A site built mostly from loops, with charged side chains scattered among aliphatic and aromatic ones, poses a mixed chemical problem: a binder has to cover greasy surface while finding partners for the polar groups it buries. Here the site lies on a DUF2911 domain-containing protein from Bacteroidota, and the binder is a 118-residue nanobody.

Target sequence: MRPILSLLLLCCVISAEAQQKPTELDKSPMDMSYWPANYPVLKMSGKAKDQPEARVIYGRPLKSGRVIFGSIVKYNELWRLGANEATEIEFFRNVKVSGKPVTRGRYTLYCIPAENKWTLILSKDNYCWGNFTYDSRKDVLRTDVEVDKTADNVEAFTIYFDDTKNGANMIILWDDVKAVLPITEAEPAAPVKKPAAVKKN

Starting nanobody: QVQLQESGGGLVQAGGSLRLSCAASAADFDDYNFGWYRQAPGKERAAAAAAFSGRLLEAADSVKGRFTISRDNAKNTVYLQMNSLKPEDTAVYYCAASSIFTVSRVYWGQGTQVTVSS

In silico complex, binder last:
């Protein structure tokens, strides 16, 4: 006769394991891109500043044979510029985005796509973990960018930076659509001068 | 864009179990997160269980360990397994879905009544 005790111990073990499993990977994994583009390699070789100029963190959905724009990403509706988790950009210095000043800090990105134009939105509504509520009162900037068709299809949603003379272009690609957000260095602050009243005699 | 139909509600004795089903009609079922919400008479609608990309996202303390959400992608169906039911679980239960892409849009089913008798 086999002891009944072994069966009872097995049942208890199964019950405990069912409640504490690691989460599965997101089907739209998180990734990041830097300005300058190869910042980690440049830093490792001693050729970069202690901080990058910017970093974007975003989810990367796949096209997977679907129609993207006008279907799963609807025109004229607010899109998280990625999937699931919020898309965040951090500027490690003051910049201009589409010529408009943006202070150093972390922002959430959103997009309202139209067929030939995207409206990109920077918001201070940060850390919206699983929050599907949009608060337009926290918008810092809205800017329209034209979109172009690309010759090749981009399977995984991609955000990266191309350096320019005075800044970078943030390139946004998915399917056959490309959008470009120009980012430039902020102008140097005006020199601080002694107040004229102190010198007025 | 997605249509949701709940089923499996009804009358059940306290201590009993019930499984709710939510059939989703969407071409891209995998592009949605799903949750179960409930609304008791005179109360606000509240989350009973929610999943985020197949992960359990949130469950109210009052239902922890008793309610389990699951999904079957082959059948485009989401389930709520409710065990050890109590009279305070009496409510209309709603299936809800949101796109992993679109912000601030939630699709709701019609609801199914669950009544737990003493």
């Amino acid at each position: 006769m086999r002891p009944i005790l072994s069966l009872l111990l097995l049942c208890c073990v199964i019950s405990a394991e069912a409640q504490q499993k690691p989460t599965e990977l997101d089907k739209s994994p998180m990734d990041m891109s830097y300005w300058p583009a190869n910042y980690p390699v440049l830093k490792m070789s001693g050729k970069a500043k202690d901080q990058p100029e910017a970093r974007v963190i975003y989810g990367r959905p796949l096209k997977s044979g679907r129609v993207i724009f006008g279907s799963i990403v609807k025109y004229n509706e607010l899109w998280r510029l990625g999937a699931n988790e919020a898309t965040e950009i951090e500027f490690f210095r003051n910049v201009k985005v589409s010529g408009k000043p943006v202070t150093r800090g972390r922002y959430t990105l959103y997009c309202i796509p139209a067929e030939n134009k995207w409206t990109l939105i920077l918001s201070k509504d940060n850390y919206c973990w699983g929050n599907f509520t949009y608060d337009s009162r926290k918008d810092v900037l809205r800017t329209d960018v034209e979109v172009d068709k690309t010759a090749d299809n981009v399977e995984a949603f991609t955000i990266y930076f191309d350096d320019t003379k005075n800044g970078a272009n943030m390139i946004i690609l998915w399917d056959d659509v490309k959008a470009v957000l120009p980012i430039t260095e902020a102008e140097p602050a005006a020199p601080v001068k002694k107040p004229a009243a102190v010198k007025k005699n | 864009q997605v249509q949701l139909q709940e089923s499996g509600g009804g009358l059940v004795q306290a201590g009993g179990s019930l499984r709710l089903s939510c059939a989703a009609s969407a071409a891209d079922f995998d592009d949605y997160n799903f949750g179960w919400y409930r609304q008791a008479p005179g109360k606000e609608r509240a989350a009973a269980a929610a999943a985020f990309s197949g992960r359990l996202l949130e469950a109210a303390d009052s239902v922890k360990g008793r309610f389990t959400i699951s999904r079957d992608n082959a059948k485009n169906t989401v389930y709520l397994q409710m065990n050890s039911l109590k009279p305070e679980d009496t409510a209309v239960y709603y299936c809800a879905a949101s796109s992993i892409f679109t912000v601030s849009r939630v699709y709701w089913g019609q609801g199914t009544q669950v009544t737990v008798s003493s």

Every structure here, and every verdict on whether binding rises, falls or holds, comes from computation rather than measurement. Numbering is sequential along each chain, without an antibody scheme. Each design adds substitutions to the reference, the best nanobody so far.

At the start, the binder's CDR3 runs along target L78 to N84, pairing backbones while F101 sits among hydrophobic side chains. Binder D30, D31 and R105 form salt bridges with target K27, R66 and E77, respectively.

Does D31H+S53T+R55Y improve predicted binding?

Result: No, it is predicted to bind worse. Y55 gains a hydrogen bond to target E85, and T53 still bonds to target N84, but H31 gives up the salt bridge to target R66. The binder repositions and its R105 loses target E77, so the new bond probably fails to repay the lost charge pairs.

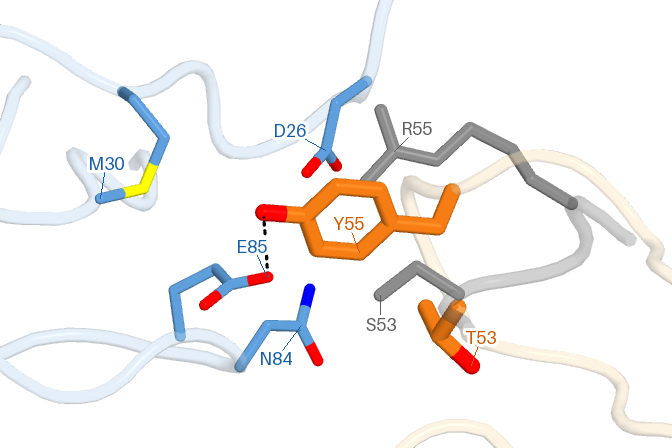
R55Y and S53T near target D26, N84 and E85, with the old binder laid onto the new pose; old side chains are gray, new ones orange and target residues blue. Dashes in these pictures mark polar contacts in a single prediction; the discussion ignores those that don't recur across predictions.

Would S98F+I100V+S104T tighten or loosen the modelled grip?

Result: Tighten it, by prediction, and this becomes the reference. The smaller V100 keeps isoleucine's contacts with target R80, A83 and N84. T104 trades a hydrogen bond to the backbone of target Y134 for packing against that residue, while F98 finds no consistent partner. These contacts do not clearly explain the gain.

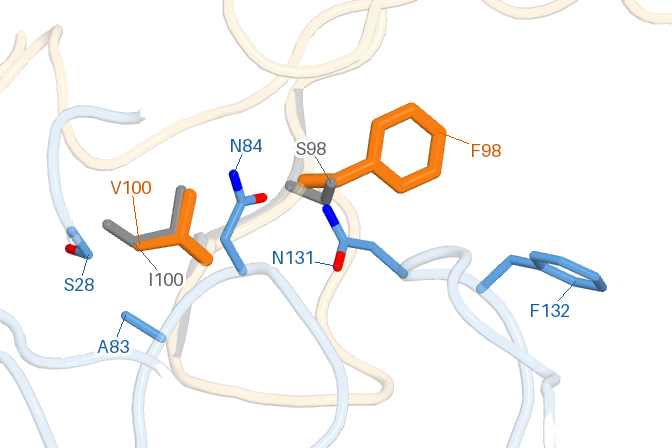
I100V and S98F with target A83, N84, N131 and F132.

Does F52P+F101N+R105H strengthen computed binding?

Result: No, predicted binding gets far weaker, and no reliable complex emerges. In the reference, F101 nestles among target P61, I72, V73, A83 and W174, a pocket that a small, polar asparagine would fill poorly. That is a plausible cause, although the design also replaces R105, the partner of target E77, and puts proline in CDR2.

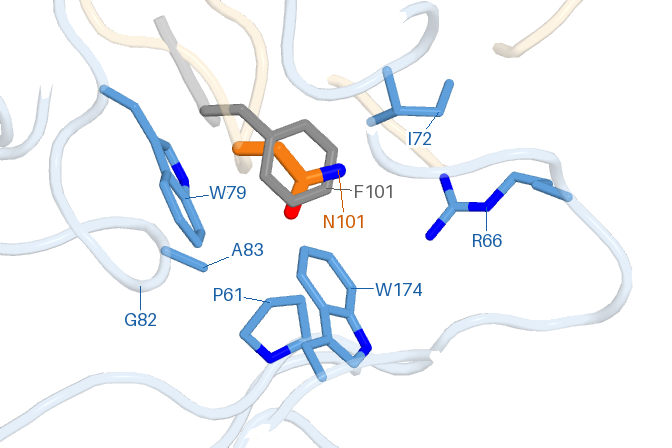
F101N with target P61, I72, A83 and W174.

Is V103K+T104G+Y107H expected to compromise binding?

Result: Yes, predicted binding is compromised. K103 keeps the backbone pairing with target L78 but loses valine's packing against target W79 and R80. G104 swaps packing on target Y134 for a backbone bond to target F132, and H107 makes no lasting contact. Poorer packing along CDR3 may be the cost.

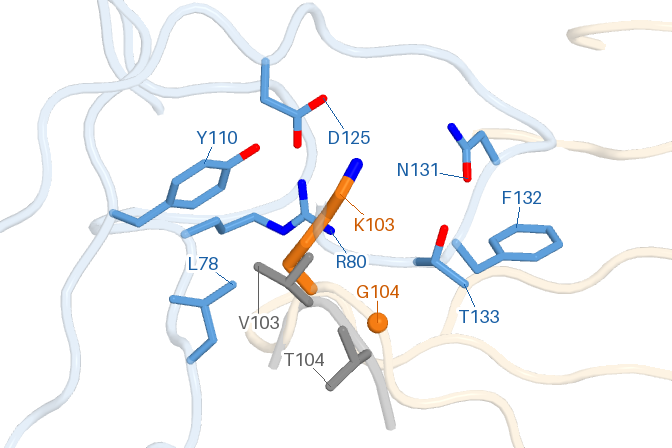
V103K and T104G with target L78, R80, Y110 and F132.

Would F52L+T102P+R105K be a predicted gain or loss?

Result: A large predicted loss. L52 settles against target N84 and W129, and P102 accepts a hydrogen bond from target R80. K105 keeps the salt bridge to target E77 but no longer leans on target K74. The contacts explain little of so large a drop, though proline may strain CDR3.

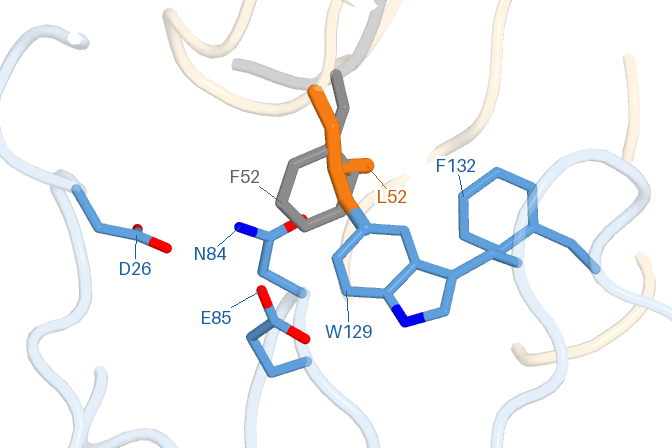
F52L with target N84, W129 and F132.

Would the T102S+V106Q variant be expected to bind more weakly than the reference, or more strongly?

Result: More strongly, the prediction says, and it becomes the reference. Where T102 only grazed the target, S102 hydrogen-bonds to target E77 and, through its backbone, to target R80. Q106 brushes target N131 and F132, and binder R105 adds a bond to the backbone of target I72. Shedding a methyl group may let residue 102 settle closer, but the two substitutions are not tested apart.

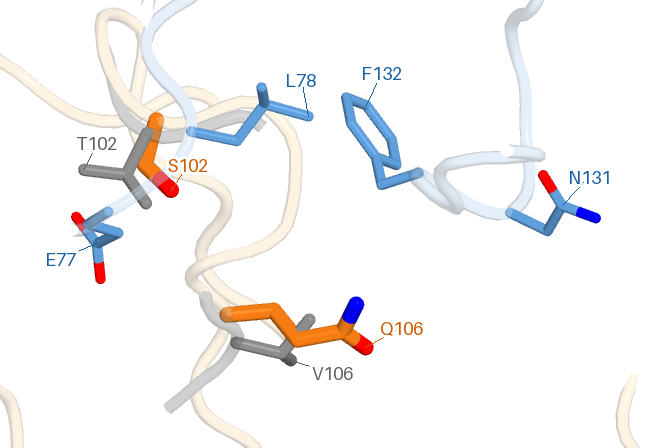
T102S and V106Q with target E77, L78, N131 and F132.

Does F52E+S53G+E58Y make the nanobody a better binder in the model?

Result: No, predicted binding stays about the same, and the reference stands. E52 leaves target W129 and F132 for N84, near the like charges of target D26 and E85. G53 drops a hydrogen bond to target N84, and residue 58 stays clear of the interface. That such changes cost so little suggests CDR2 plays a secondary role.

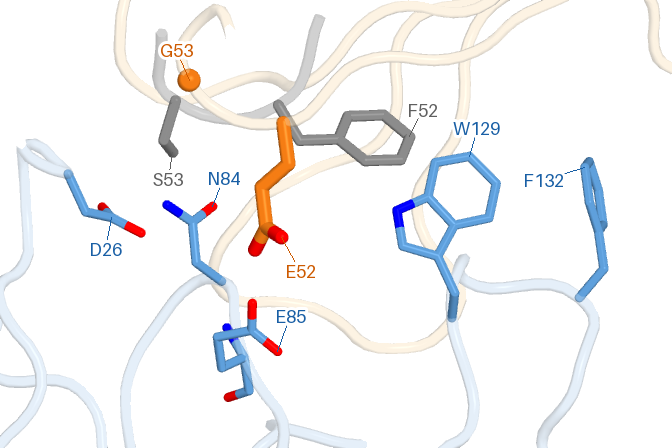
F52E and S53G with target D26, N84, E85 and W129.

Would D30E+F52L+L56P tighten or loosen the predicted hold on the target?

Result: The computed hold tightens, and all three substitutions carry forward. E30 preserves the salt bridge to target K27, L52 still rests on target W129, and P56 has no regular target contact. Binder Q106 gains a hydrogen bond to the backbone of target F132, which may help. F52L also appears in an earlier, much poorer design, so its own contribution is uncertain.

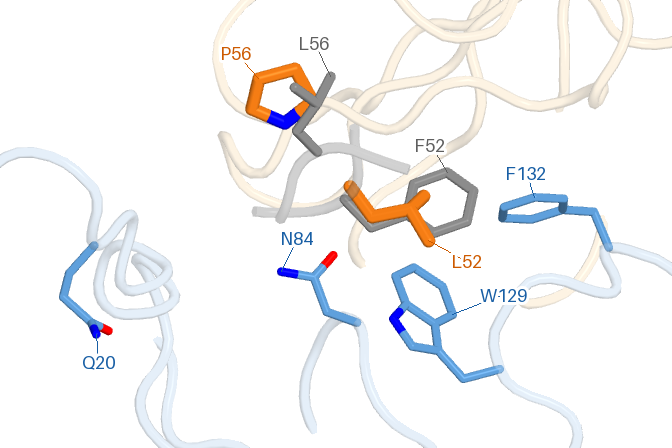
F52L and L56P with target N84, W129 and F132.

Does N33G+S99K strengthen binding in the prediction?

Result: No, predicted binding is much weaker, with no dependable placement on the target. Glycine removes the side chain that hydrogen-bonds to target N84. Lysine adds length and positive charge where the backbone of S99 bonds to target R80, itself positive. Either could be responsible.

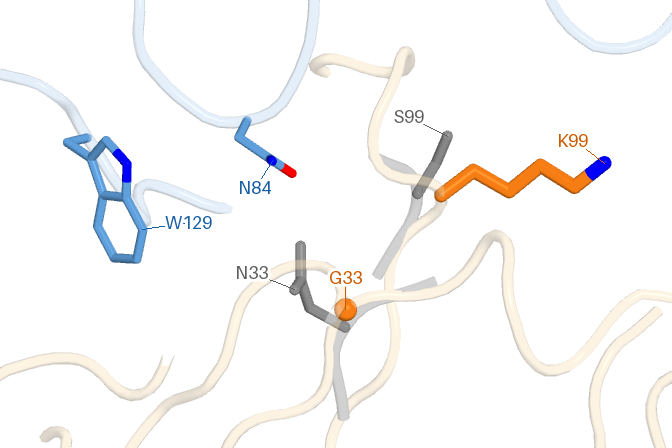
N33G and S99K with target N84 and W129.

Does R55S+F98Y+T104S compromise modelled binding?

Result: Yes, the predicted loss is severe. Y98 lies against target F132 as phenylalanine does, but the smaller S55 and S104 give up packing on target T23 and T133, respectively. Binder S99 also loses its bond to target R80. Several small losses may add up, though they hardly account for the size of the drop.

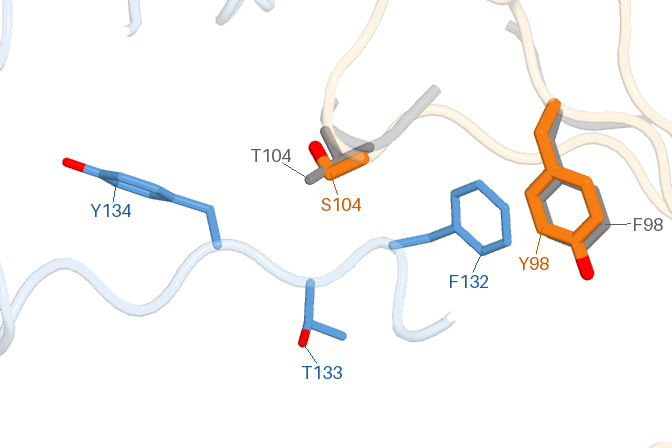
T104S and F98Y with target F132, T133 and Y134.

Would D31I+F98L+S102Q be a gain or a loss for computed binding?

Result: A heavy predicted loss. I31 cannot form the salt bridge to target R66, while L98 still meets target F132. Q102 hydrogen-bonds to target E77, but the binder moves, and the backbone of residues 99, 100 and 102 lets go of target R80. Binder V103 also unpairs from target L78. Both designs that remove D31 shift position, hinting that its charge pair helps orient the nanobody.

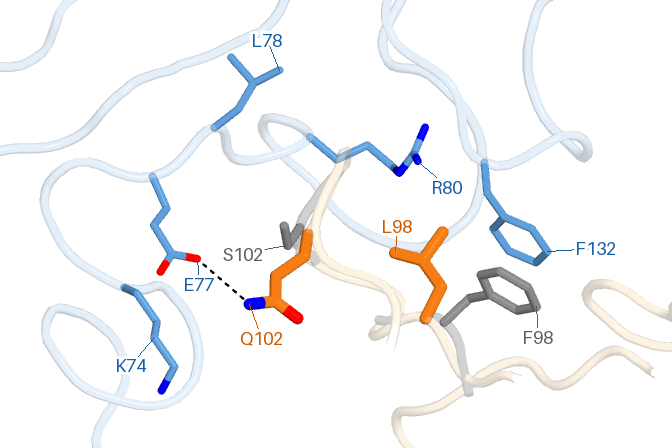
S102Q and F98L with target E77, L78, R80 and F132.

Would the E30T+N33G+S102E variant be predicted weaker or stronger than the reference?

Result: Far weaker, by prediction. T30 reduces the salt bridge with target K27 to a hydrogen bond, although binder D31 picks up that charge as the nanobody shifts. E102 pairs with target K74 but sits beside the negative target E77. G33 loses target N84, and this second poor outcome with N33G suggests, without proving, that the asparagine matters.

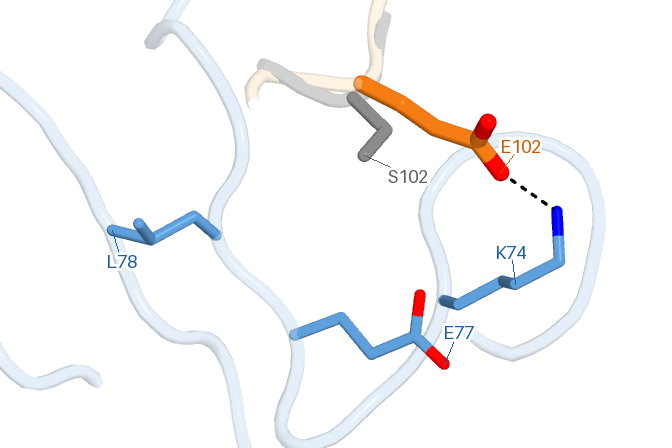
S102E with target K74, E77 and L78.

Does F101Q+R105K raise predicted affinity?

Result: No, it is predicted to fall sharply, and the model finds no convincing complex. A polar amide again replaces the ring in the pocket around target I72 and W174, which probably needs a large nonpolar occupant. R105K also belongs to an earlier large loss, however, so it may share the blame.

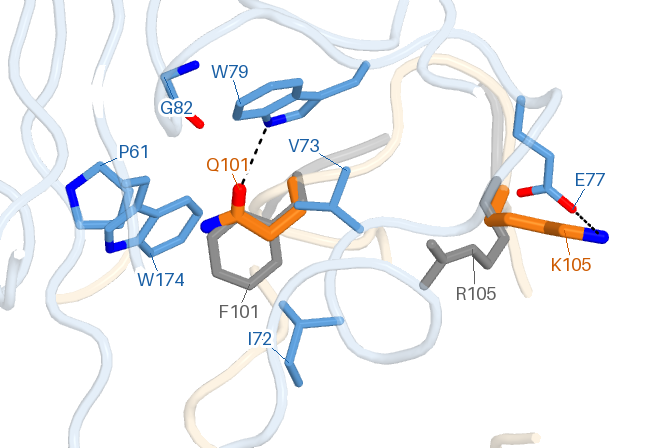
F101Q and R105K with target P61, I72, E77 and W174.

Would V100T+S102Y+V103Y tighten or loosen the computed grip?

Result: It is predicted to loosen greatly, leaving no trustworthy binding position. Threonine brings a hydroxyl to where valine meets target A83 and N84. The tyrosines replace compact residues lying against target E77, L78 and R80, and their bulk could push the paired backbones apart.

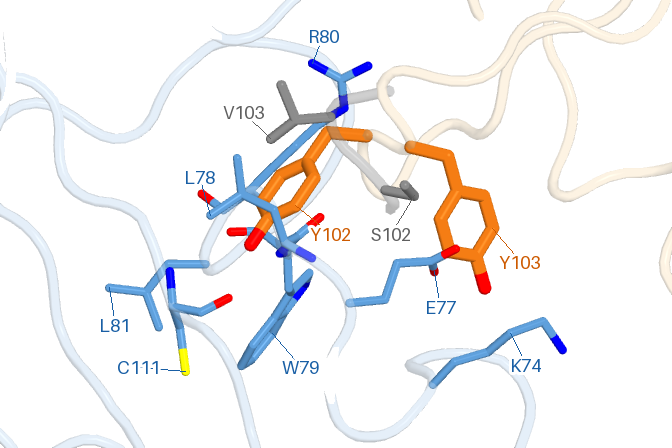
V103Y and S102Y near target E77, L78 and R80, with the variant laid onto the earlier design's pose.

Does E30P+S102R+T104V strengthen modelled binding?

Result: No, it is predicted to be far weaker. R102 gains a salt bridge to target E77 but loses the backbone bond to target R80, and binder R105 parts from target K74. P30 abandons target K27, while V104 moves from target T133 to Y134. The new charge pair apparently cannot make up for what disappears.

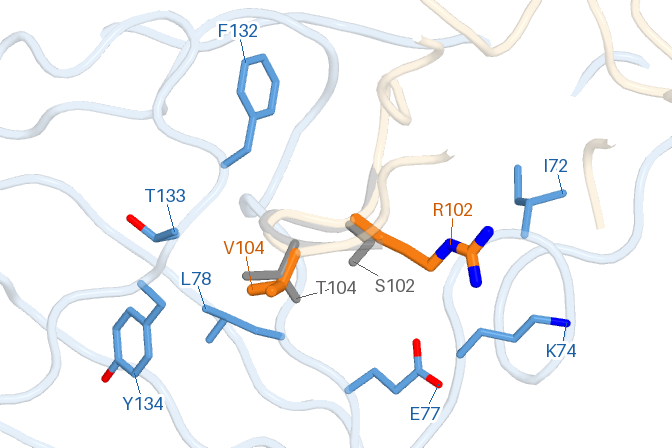
S102R and T104V with target K74, E77, T133 and Y134.

The best design overall combines S98F+I100V+S104T, T102S+V106Q and D30E+F52L+L56P. It is predicted to bind far better than the starting nanobody, with a confidently modelled interface.

Final nanobody: QVQLQESGGGLVQAGGSLRLSCAASAADFEDYNFGWYRQAPGKERAAAAAALSGRPLEAADSVKGRFTISRDNAKNTVYLQMNSLKPEDTAVYYCAAFSVFSVTRQYWGQGTQVTVSS

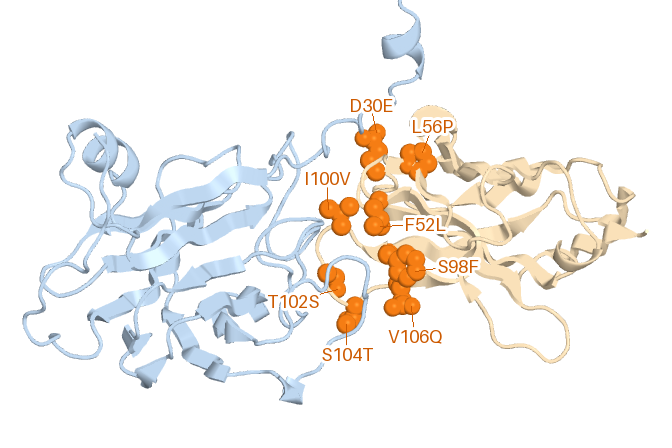
The final complex, with the target pale blue, the binder pale orange and side chains that differ from the start as orange spheres.

Because substitutions always come in groups, the preferences of single positions remain inferences. The predictions favor a CDR3 whose backbone, from 99 to 103, hydrogen-bonds to target L78, R80 and N84. They favor phenylalanine at binder 101 for the pocket of target P61, I72, V73, A83 and W174, flanked by compact side chains: valine at 100 and 103, serine at 99 and 102, and threonine at 104.

Around that core, they favor acids at binder 30 and 31 for target K27 and R66, asparagine at 33 for target N84, and arginine at 105 for target E77. Binder F98 and Q106 meet target F132, while CDR2 appears more forgiving. The changes to avoid are polar residues at 101, bulk or proline at 102, long or large residues at 103, glycine at 33, and new side-chain bonds bought at the expense of the backbone pairing.